Tuning a nanobody against a bacterial DUF1795 protein

The nanobody covers a patch of loops and strands on a bacterial DUF1795 domain-containing protein, where aspartates, glutamates and glutamines lie alongside a methionine and a tyrosine. Every structure and binding outcome here is computed rather than measured.

Target sequence: MSKSYEGDGLQFQYPTSWTLEREENENGWGITIQSPGTAFVLIVCDQDMPDSEELADATLQALKNDYPGLEFDPVIEDLCGQPSVGHNIQFFSLDLGNSCKTRCVYSQEGTILILSQVSDLEIEKYGPAMQALSSSLKIDDE

Starting nanobody: QVQLVESGGGLVQAEGSLRLSCLVSGDTFSKSALGWYRQAPGKQREFVARITSRGSIKYADSVRGRFTISKDNSKKTLYLQMGSLQPEDTAVYYCRLVYRGSYWGQGTQVTVSS

The two are predicted to dock like this:
């Protein structure tokens, strides 16, 4: 079962068992879509509209500060009908491996970061839902 | 294919005014988010102001109340009216267009003398 979100120039679908919370942040807003487990998706709008590569690199650097041994691969792929840039990231937290993906795209309101993360122990359980959410994501470009 | 050309920069006395223009080629102007950014010597480029295709406007705190962003869709021109200029406003000013990607002009120098 899935729900739809429509607002902030965004549309996406997510499982009814997950929770969605929206908050204002320093230069825009953030939406967290949290599974019952370790999986979550974070969508952040930076209304100062940094370059997508700058936002992706800043996000990676913040993770490196918290997890110095992380591994990453740069990724360029289409998302929301436009090119996206970001990273596929692996790191350990409390001896548990985690898989994190970051992707940055543009919207009318700002530069959008989409971050999805799940522990390696739960990737089979929640991975399909995280992928379905990402595939359903649309950004208004009117 | 999209090109942006800034003009209107120059030297101006503190407390003075200046109007920047950005002419945009191509047919995406009215559909795009448009903005101004600036870069002072030795600093990172910073956000100044942005106007969306629907007319929603945001300013950086440092310029709110002194600068006005506007556009003219028929002329495909983005404007920045700068008032109460101070020496710390000295920078190269860049216009930017965002429509399924990001495009920058080459910049115009604004110098504010004390």
């Amino acid at each position: 079962m899935s729900k739809s979100y429509e607002g902030d120039g965004l549309q996406f679908q997510y499982p009814t068992s997950w929770t969605l919370e929206r908050e204002e942040n320093e230069n825009g807003w953030g939406i967290t879509i949290q599974s019952p487990g370790t999986a979550f998706v974070l969508i952040v709008c930076d209304q100062d509209m940094p370059d997508s590569e700058e936002l992706a690199d800043a996000t990676l650097q913040a993770l490196k500060n918290d997890y110095p041994g992380l591994e990453f691969d740069p990724v360029i792929e289409d998302l929301c009908g436009q090119p996206s840039v970001g990273h596929n990231i692996q790191f350990f937290s409390l001896d548990l491996g985690n898989s994190c993906k970051t992707r940055c795209v543009y919207s009318q309101e700002g530069t959008i970061l989409i971050l999805s993360q799940v522990s390696d122990l739960e990737i089979e359980k929640y991975g399909p839902a995280m992928q379905a959410l990402s595939s359903s994501l649309k950004i208004d470009d009117e | 294919q999209v090109q942006l050309v800034e003009s209107g920069g120059g030297l101006v006395q503190a407390e003075g005014s200046l109007r920047l223009s950005c002419l945009v080629s191509g047919d995406t102007f009215s559909k795009s988010a448009l903005g101004w950014y600036r870069q002072a010597p030795g600093k990172q480029r910073e956000f100044v102001a942005r106007i969306t295709s629907r007319g929603s406007i945001k300013y950086a705190d440092s310029v709110r109340g002194r600068f006005t962003i506007s556009k003219d869709n028929s002329k495909k021109t983005l404007y920045l009216q700068m008032g109460s200029l101070q020496p710390e406003d000295t920078a190269v000013y860049y216009c930017r267009l965002v429509y399924r990607g990001s495009y920058w002009g080459q910049g115009t120098q604004v110098t504010v003398s004390s």

Residues are numbered sequentially along each chain, not by an antibody scheme. Each candidate is built on the parent, the best design so far, and compared with it.

1. The binder's Ser53, in CDR2, hydrogen-bonds to target Gln108, and its Arg100, in CDR3, forms a salt bridge with target Asp141. Consider S53R with R100A, which tends to worsen predicted binding greatly. No reliable pose emerges. Crowding at position 53 or the missing salt bridge could be responsible.

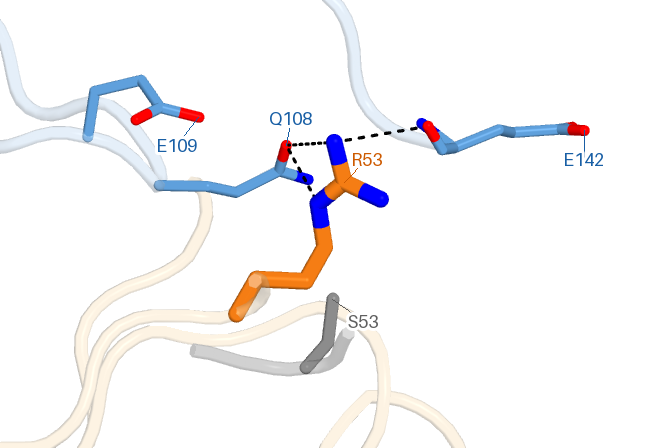
S53R beside target Gln108, Glu109 and Glu142, with the old side chain gray, the new one orange and target residues blue. Here and below, any dashes link polar atoms that lie close in one sampled model; only those that persist from model to model count as bonds in the text.

2. Y99R and G101Y alter CDR3, where Tyr99 grazes target Asp141 and Gly101 brushes target Gln82 and Tyr106. In the predictions, the pair appears to be neutral, so the parent stays. Arg99 gains a salt bridge to Asp141 and Tyr101 rests on target Pro83, a reminder that new contacts need not improve a design.

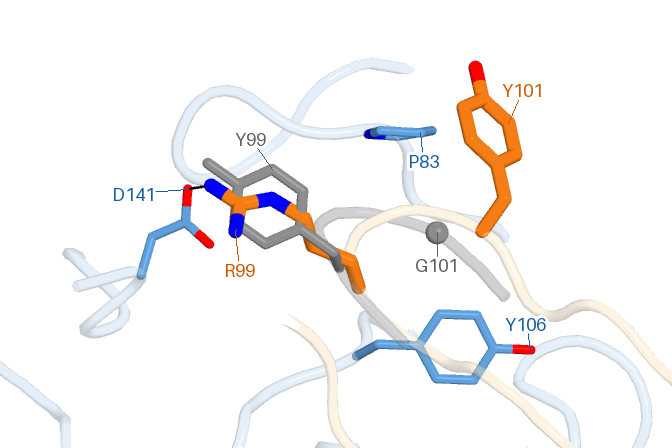
Y99R and G101Y with target Pro83, Tyr106 and Asp141.

3. A33P changes a CDR1 alanine lying against target Met49 and Gln108, while G101E replaces the peripheral CDR3 glycine. My read: probably a gain in predicted affinity, and both mutations carry forward. Pro33 keeps the same neighbours, Glu101 only skims target Tyr106, and binder Arg50 gains a bond to the backbone of target Gln47, though some other contacts go. Proline may steady CDR1, but neither mutation can be credited alone.

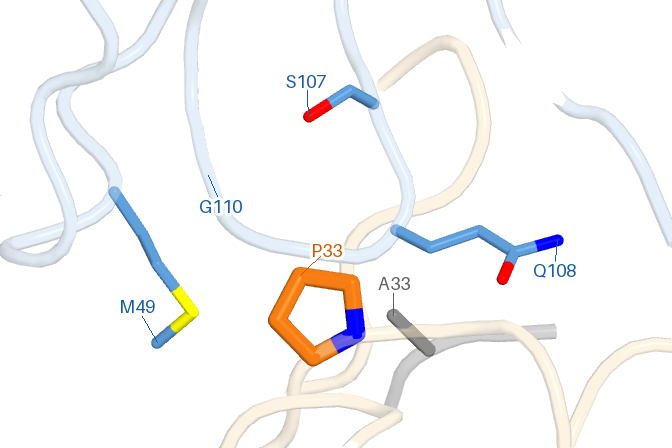
A33P with target Met49, Ser107, Gln108 and Gly110.

4. S53D puts an acid in place of the CDR2 serine, which bonds to target Gln108 through both backbone and side chain. The binder bearing it underperforms the parent in the model. Asp53 retains a backbone bond but loses the side-chain one, and its charge may be unwelcome near the target's acidic residues.

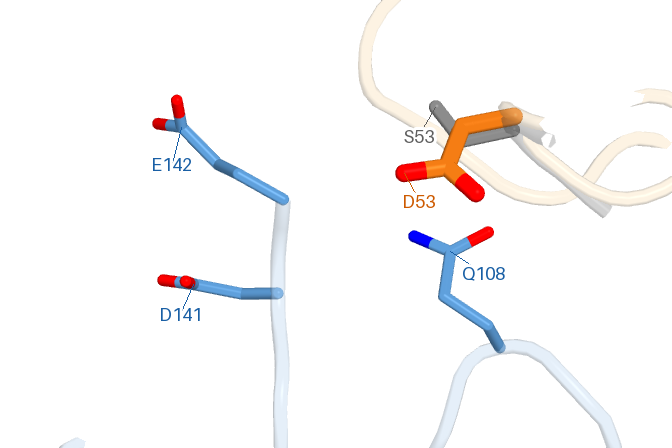
S53D with target Gln108, Asp141 and Glu142, the old binder laid onto the new pose.

5. Thr52, in the binder's CDR2, touches and hydrogen-bonds to target Glu109, while its Tyr99 hardly reaches target Asp141. Consider T52I with Y99S, which tends to weaken computed binding. Ile52 still touches Glu109 without the bond, neighbouring Ser53 and Arg54 also lose hydrogen bonds, and Ser99 grazes target Tyr106. Removing the threonine hydroxyl is a plausible cause, although Y99S may contribute.

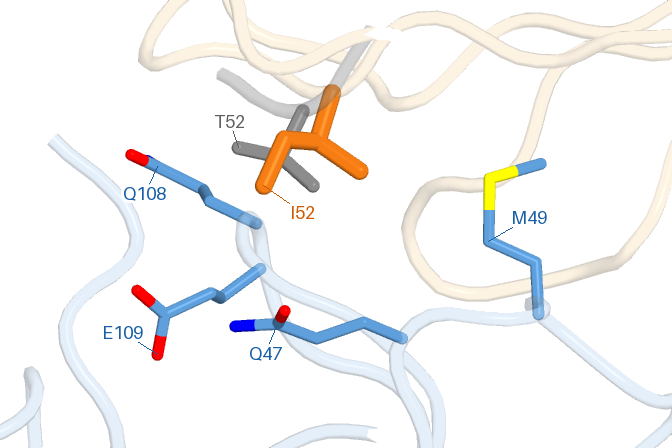
T52I with target Gln47, Met49, Gln108 and Glu109.

6. K58R replaces a CDR2 lysine that hydrogen-bonds to target Asn27 and pairs with target Asp48. It appears to boost predicted binding and joins the parent. Arg58 gives up Asn27 but keeps the salt bridge, and binder Arg50 now bridges to Asp48 too. The broader guanidinium group may help organize positive charge around this aspartate.

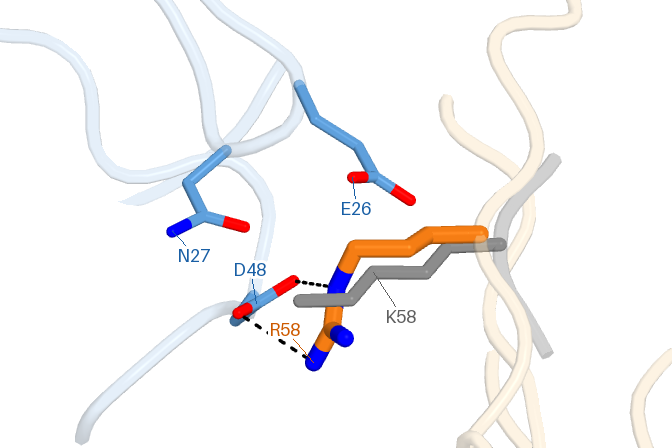
K58R with target Glu26, Asn27 and Asp48.

7. R50K shortens a CDR2 arginine that bonds to the backbone of target Gln47, lies against Gln47 and Met49, and pairs with Asp48. My read of the prediction: probably a loss in affinity. Lys50 still touches Gln47, but bonds to the backbone of target Glu109 and leaves Asp48. Charge alone seems insufficient without arginine's reach and multiple hydrogen-bond donors.

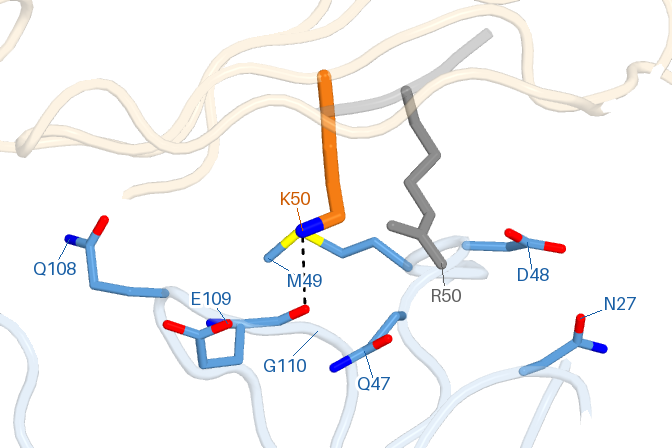
R50K with target Gln47, Asp48, Met49 and Glu109 among the surrounding residues.

8. R100K makes the same exchange in CDR3, where Arg100 leans on target Gln82 and pairs with Asp141. This candidate is predicted to underperform the parent. Lys100 makes only glancing contact with target Gly81 and Tyr106, suggesting that lysine cannot sustain the salt bridge from here.

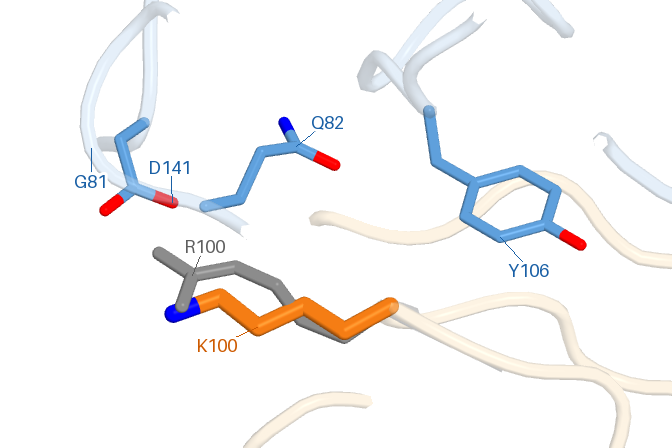
R100K with target Gly81, Gln82, Tyr106 and Asp141.

9. Binder Thr52 sits against target Gln47 and Glu109, hydrogen-bonding to the latter. Consider T52D, which tends to worsen modelled binding severely. The complex is too uncertain for its contacts to be read, but a carboxylate in place of the hydroxyl would plausibly repel Glu109.

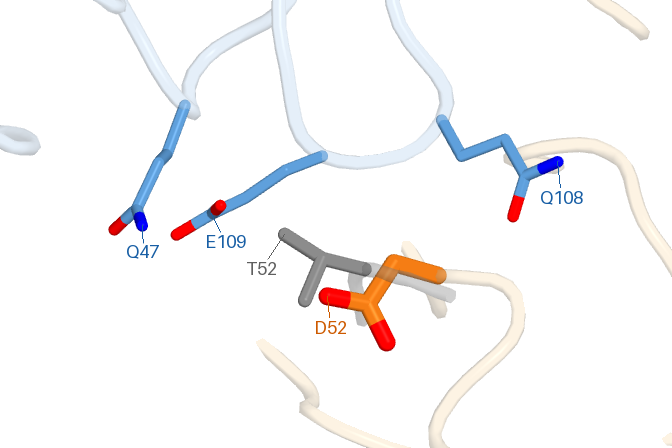
T52D with target Gln47, Gln108 and Glu109.

10. V98I adds one carbon to a CDR3 valine nestled against target Met49 and Tyr106. As computed, it appears to compromise binding badly, leaving no dependable pose. This hydrophobic spot may have no room for a larger side chain.

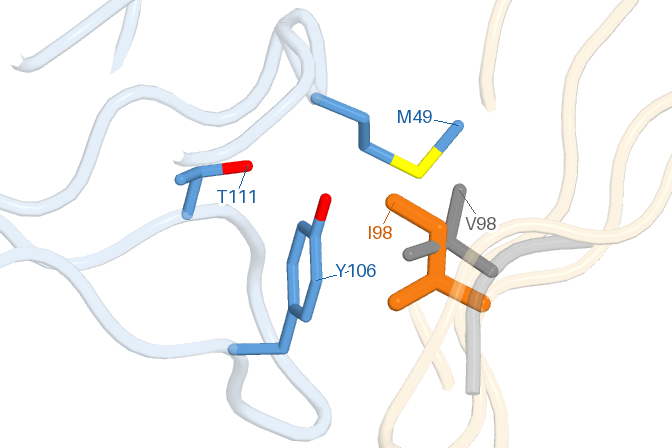
V98I with target Met49, Tyr106 and Thr111.

11. R54N and R96V remove two binder arginines. Arg54, in CDR2, touches target Glu109 and bonds to it through the backbone; Arg96, in CDR3, touches target Met49, bonds to its backbone and pairs with Asp51. My read: probably a large loss in predicted affinity. The binder cannot be placed with confidence, perhaps because it has shed so much positive charge against an acidic surface.

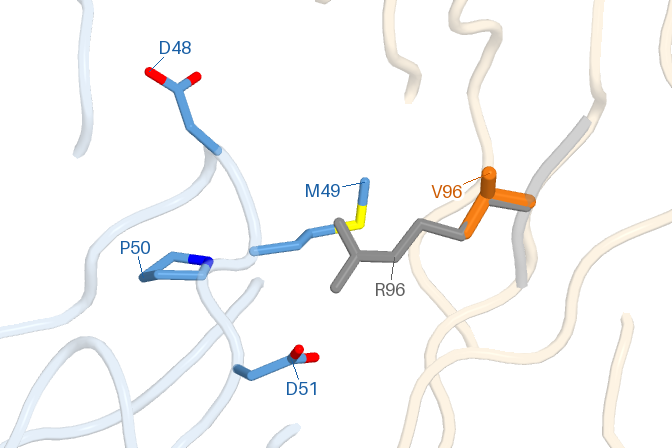
R96V with target Asp48, Met49, Pro50 and Asp51, the variant laid onto the earlier design's pose.

12. P33I replaces the CDR1 proline resting on target Met49 and Gln108. The binder bearing it falls far below the parent in the predictions. Ile33 touches the same residues, while binder Arg50 loses its hold on target Gln47 and some framework contacts return. These shifts do not explain so large a drop; extra bulk or a looser loop might.

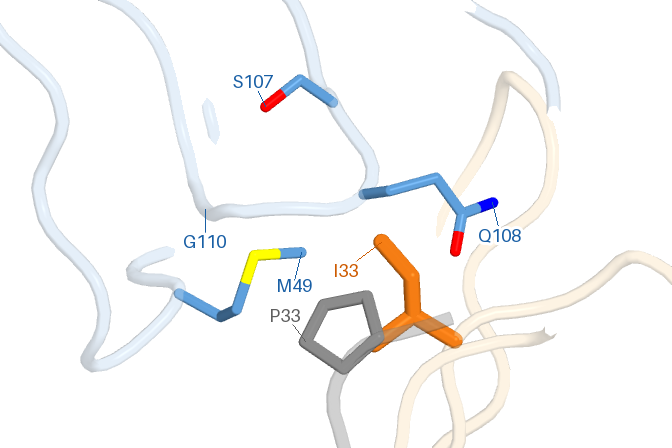
P33I with target Met49, Ser107, Gln108 and Gly110.

13. Binder Thr52 contacts target Gln47 and Glu109, and binder Val98 contacts target Met49 and Tyr106. Consider T52K with V98P, which tends to damage predicted binding heavily. No trustworthy pose results. Lysine may be too long despite its complementary charge, or proline may distort CDR3; the effects cannot be separated.

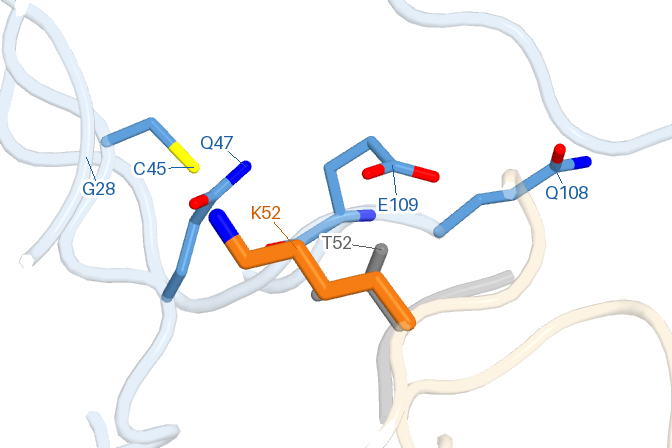
T52K with target Gln47, Gln108 and Glu109, the variant laid onto the earlier design's pose.

14. R54N now comes alone, changing the CDR2 arginine that lies along target Glu109. It appears to compromise modelled binding. Asn54 still touches and hydrogen-bonds to Glu109, so the lost charge is the likely cost. The drop is smaller than in candidate 11, implying that R96V does harm of its own.

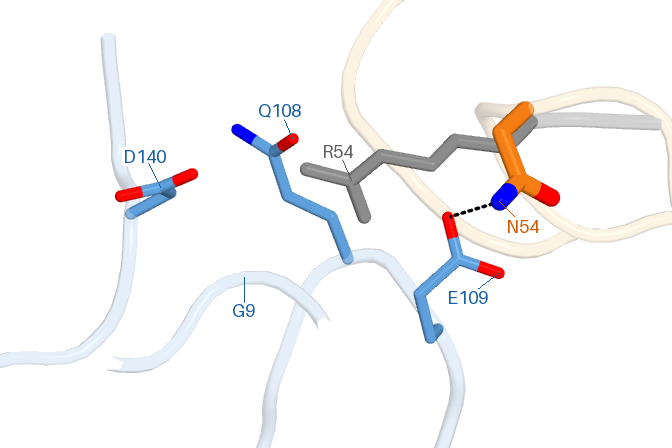
R54N with target Gly9, Gln108, Glu109 and Asp140.

15. S53A removes the hydroxyl from CDR2's Ser53, which in this parent touches target Gln108 and makes backbone bonds to Gln108 and Glu109. My read: probably a gain in predicted affinity, and the mutation is kept. Ala53 preserves all these contacts, so they do not explain the gain. Alanine may avoid the cost of burying a hydroxyl that no longer bonds to the target.

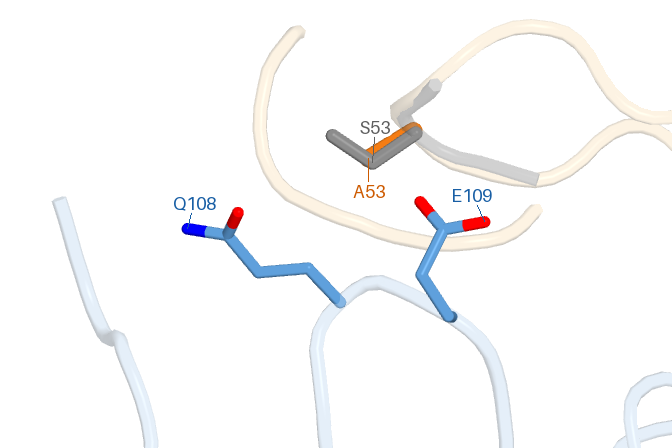
S53A with target Gln108 and Glu109.

The best design is candidate 15, which carries A33P, S53A, K58R and G101E and is predicted to bind far better than the starting nanobody.

Final sequence: QVQLVESGGGLVQAEGSLRLSCLVSGDTFSKSPLGWYRQAPGKQREFVARITARGSIRYADSVRGRFTISKDNSKKTLYLQMGSLQPEDTAVYYCRLVYRESYWGQGTQVTVSS

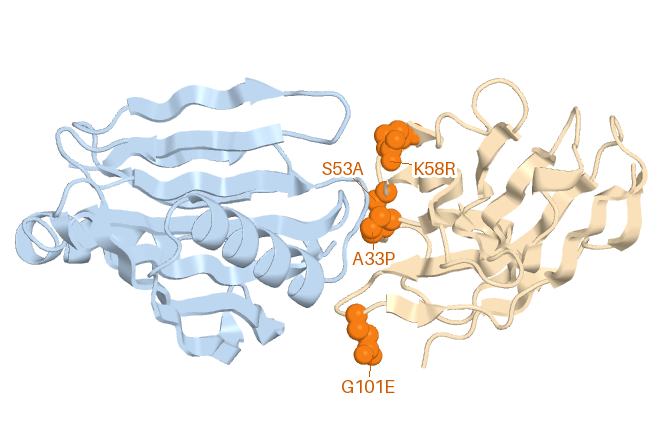
The whole final complex, with the target pale blue, the binder pale orange and the side chains that differ from the start as orange spheres.

Against this target, the predictions favor arginines facing the acidic loops: binder Arg50 and Arg58 at target Asp48, Arg54 at Glu109, Arg96 at Asp51 and Arg100 at Asp141. Arginine fares better than lysine at positions 50, 58 and 100.

Among these charges, they favor compact binder side chains: proline at 33 against target Met49 and Gln108, threonine at 52 bonding to Glu109, alanine at 53 with its backbone bonded to Gln108 and Glu109, and valine at 98 against Met49 and Tyr106. Binder positions 99 and 101 seem more tolerant. The predictions argue against acids at 52 or 53, isoleucine at 33 or 98, and giving up the interface arginines.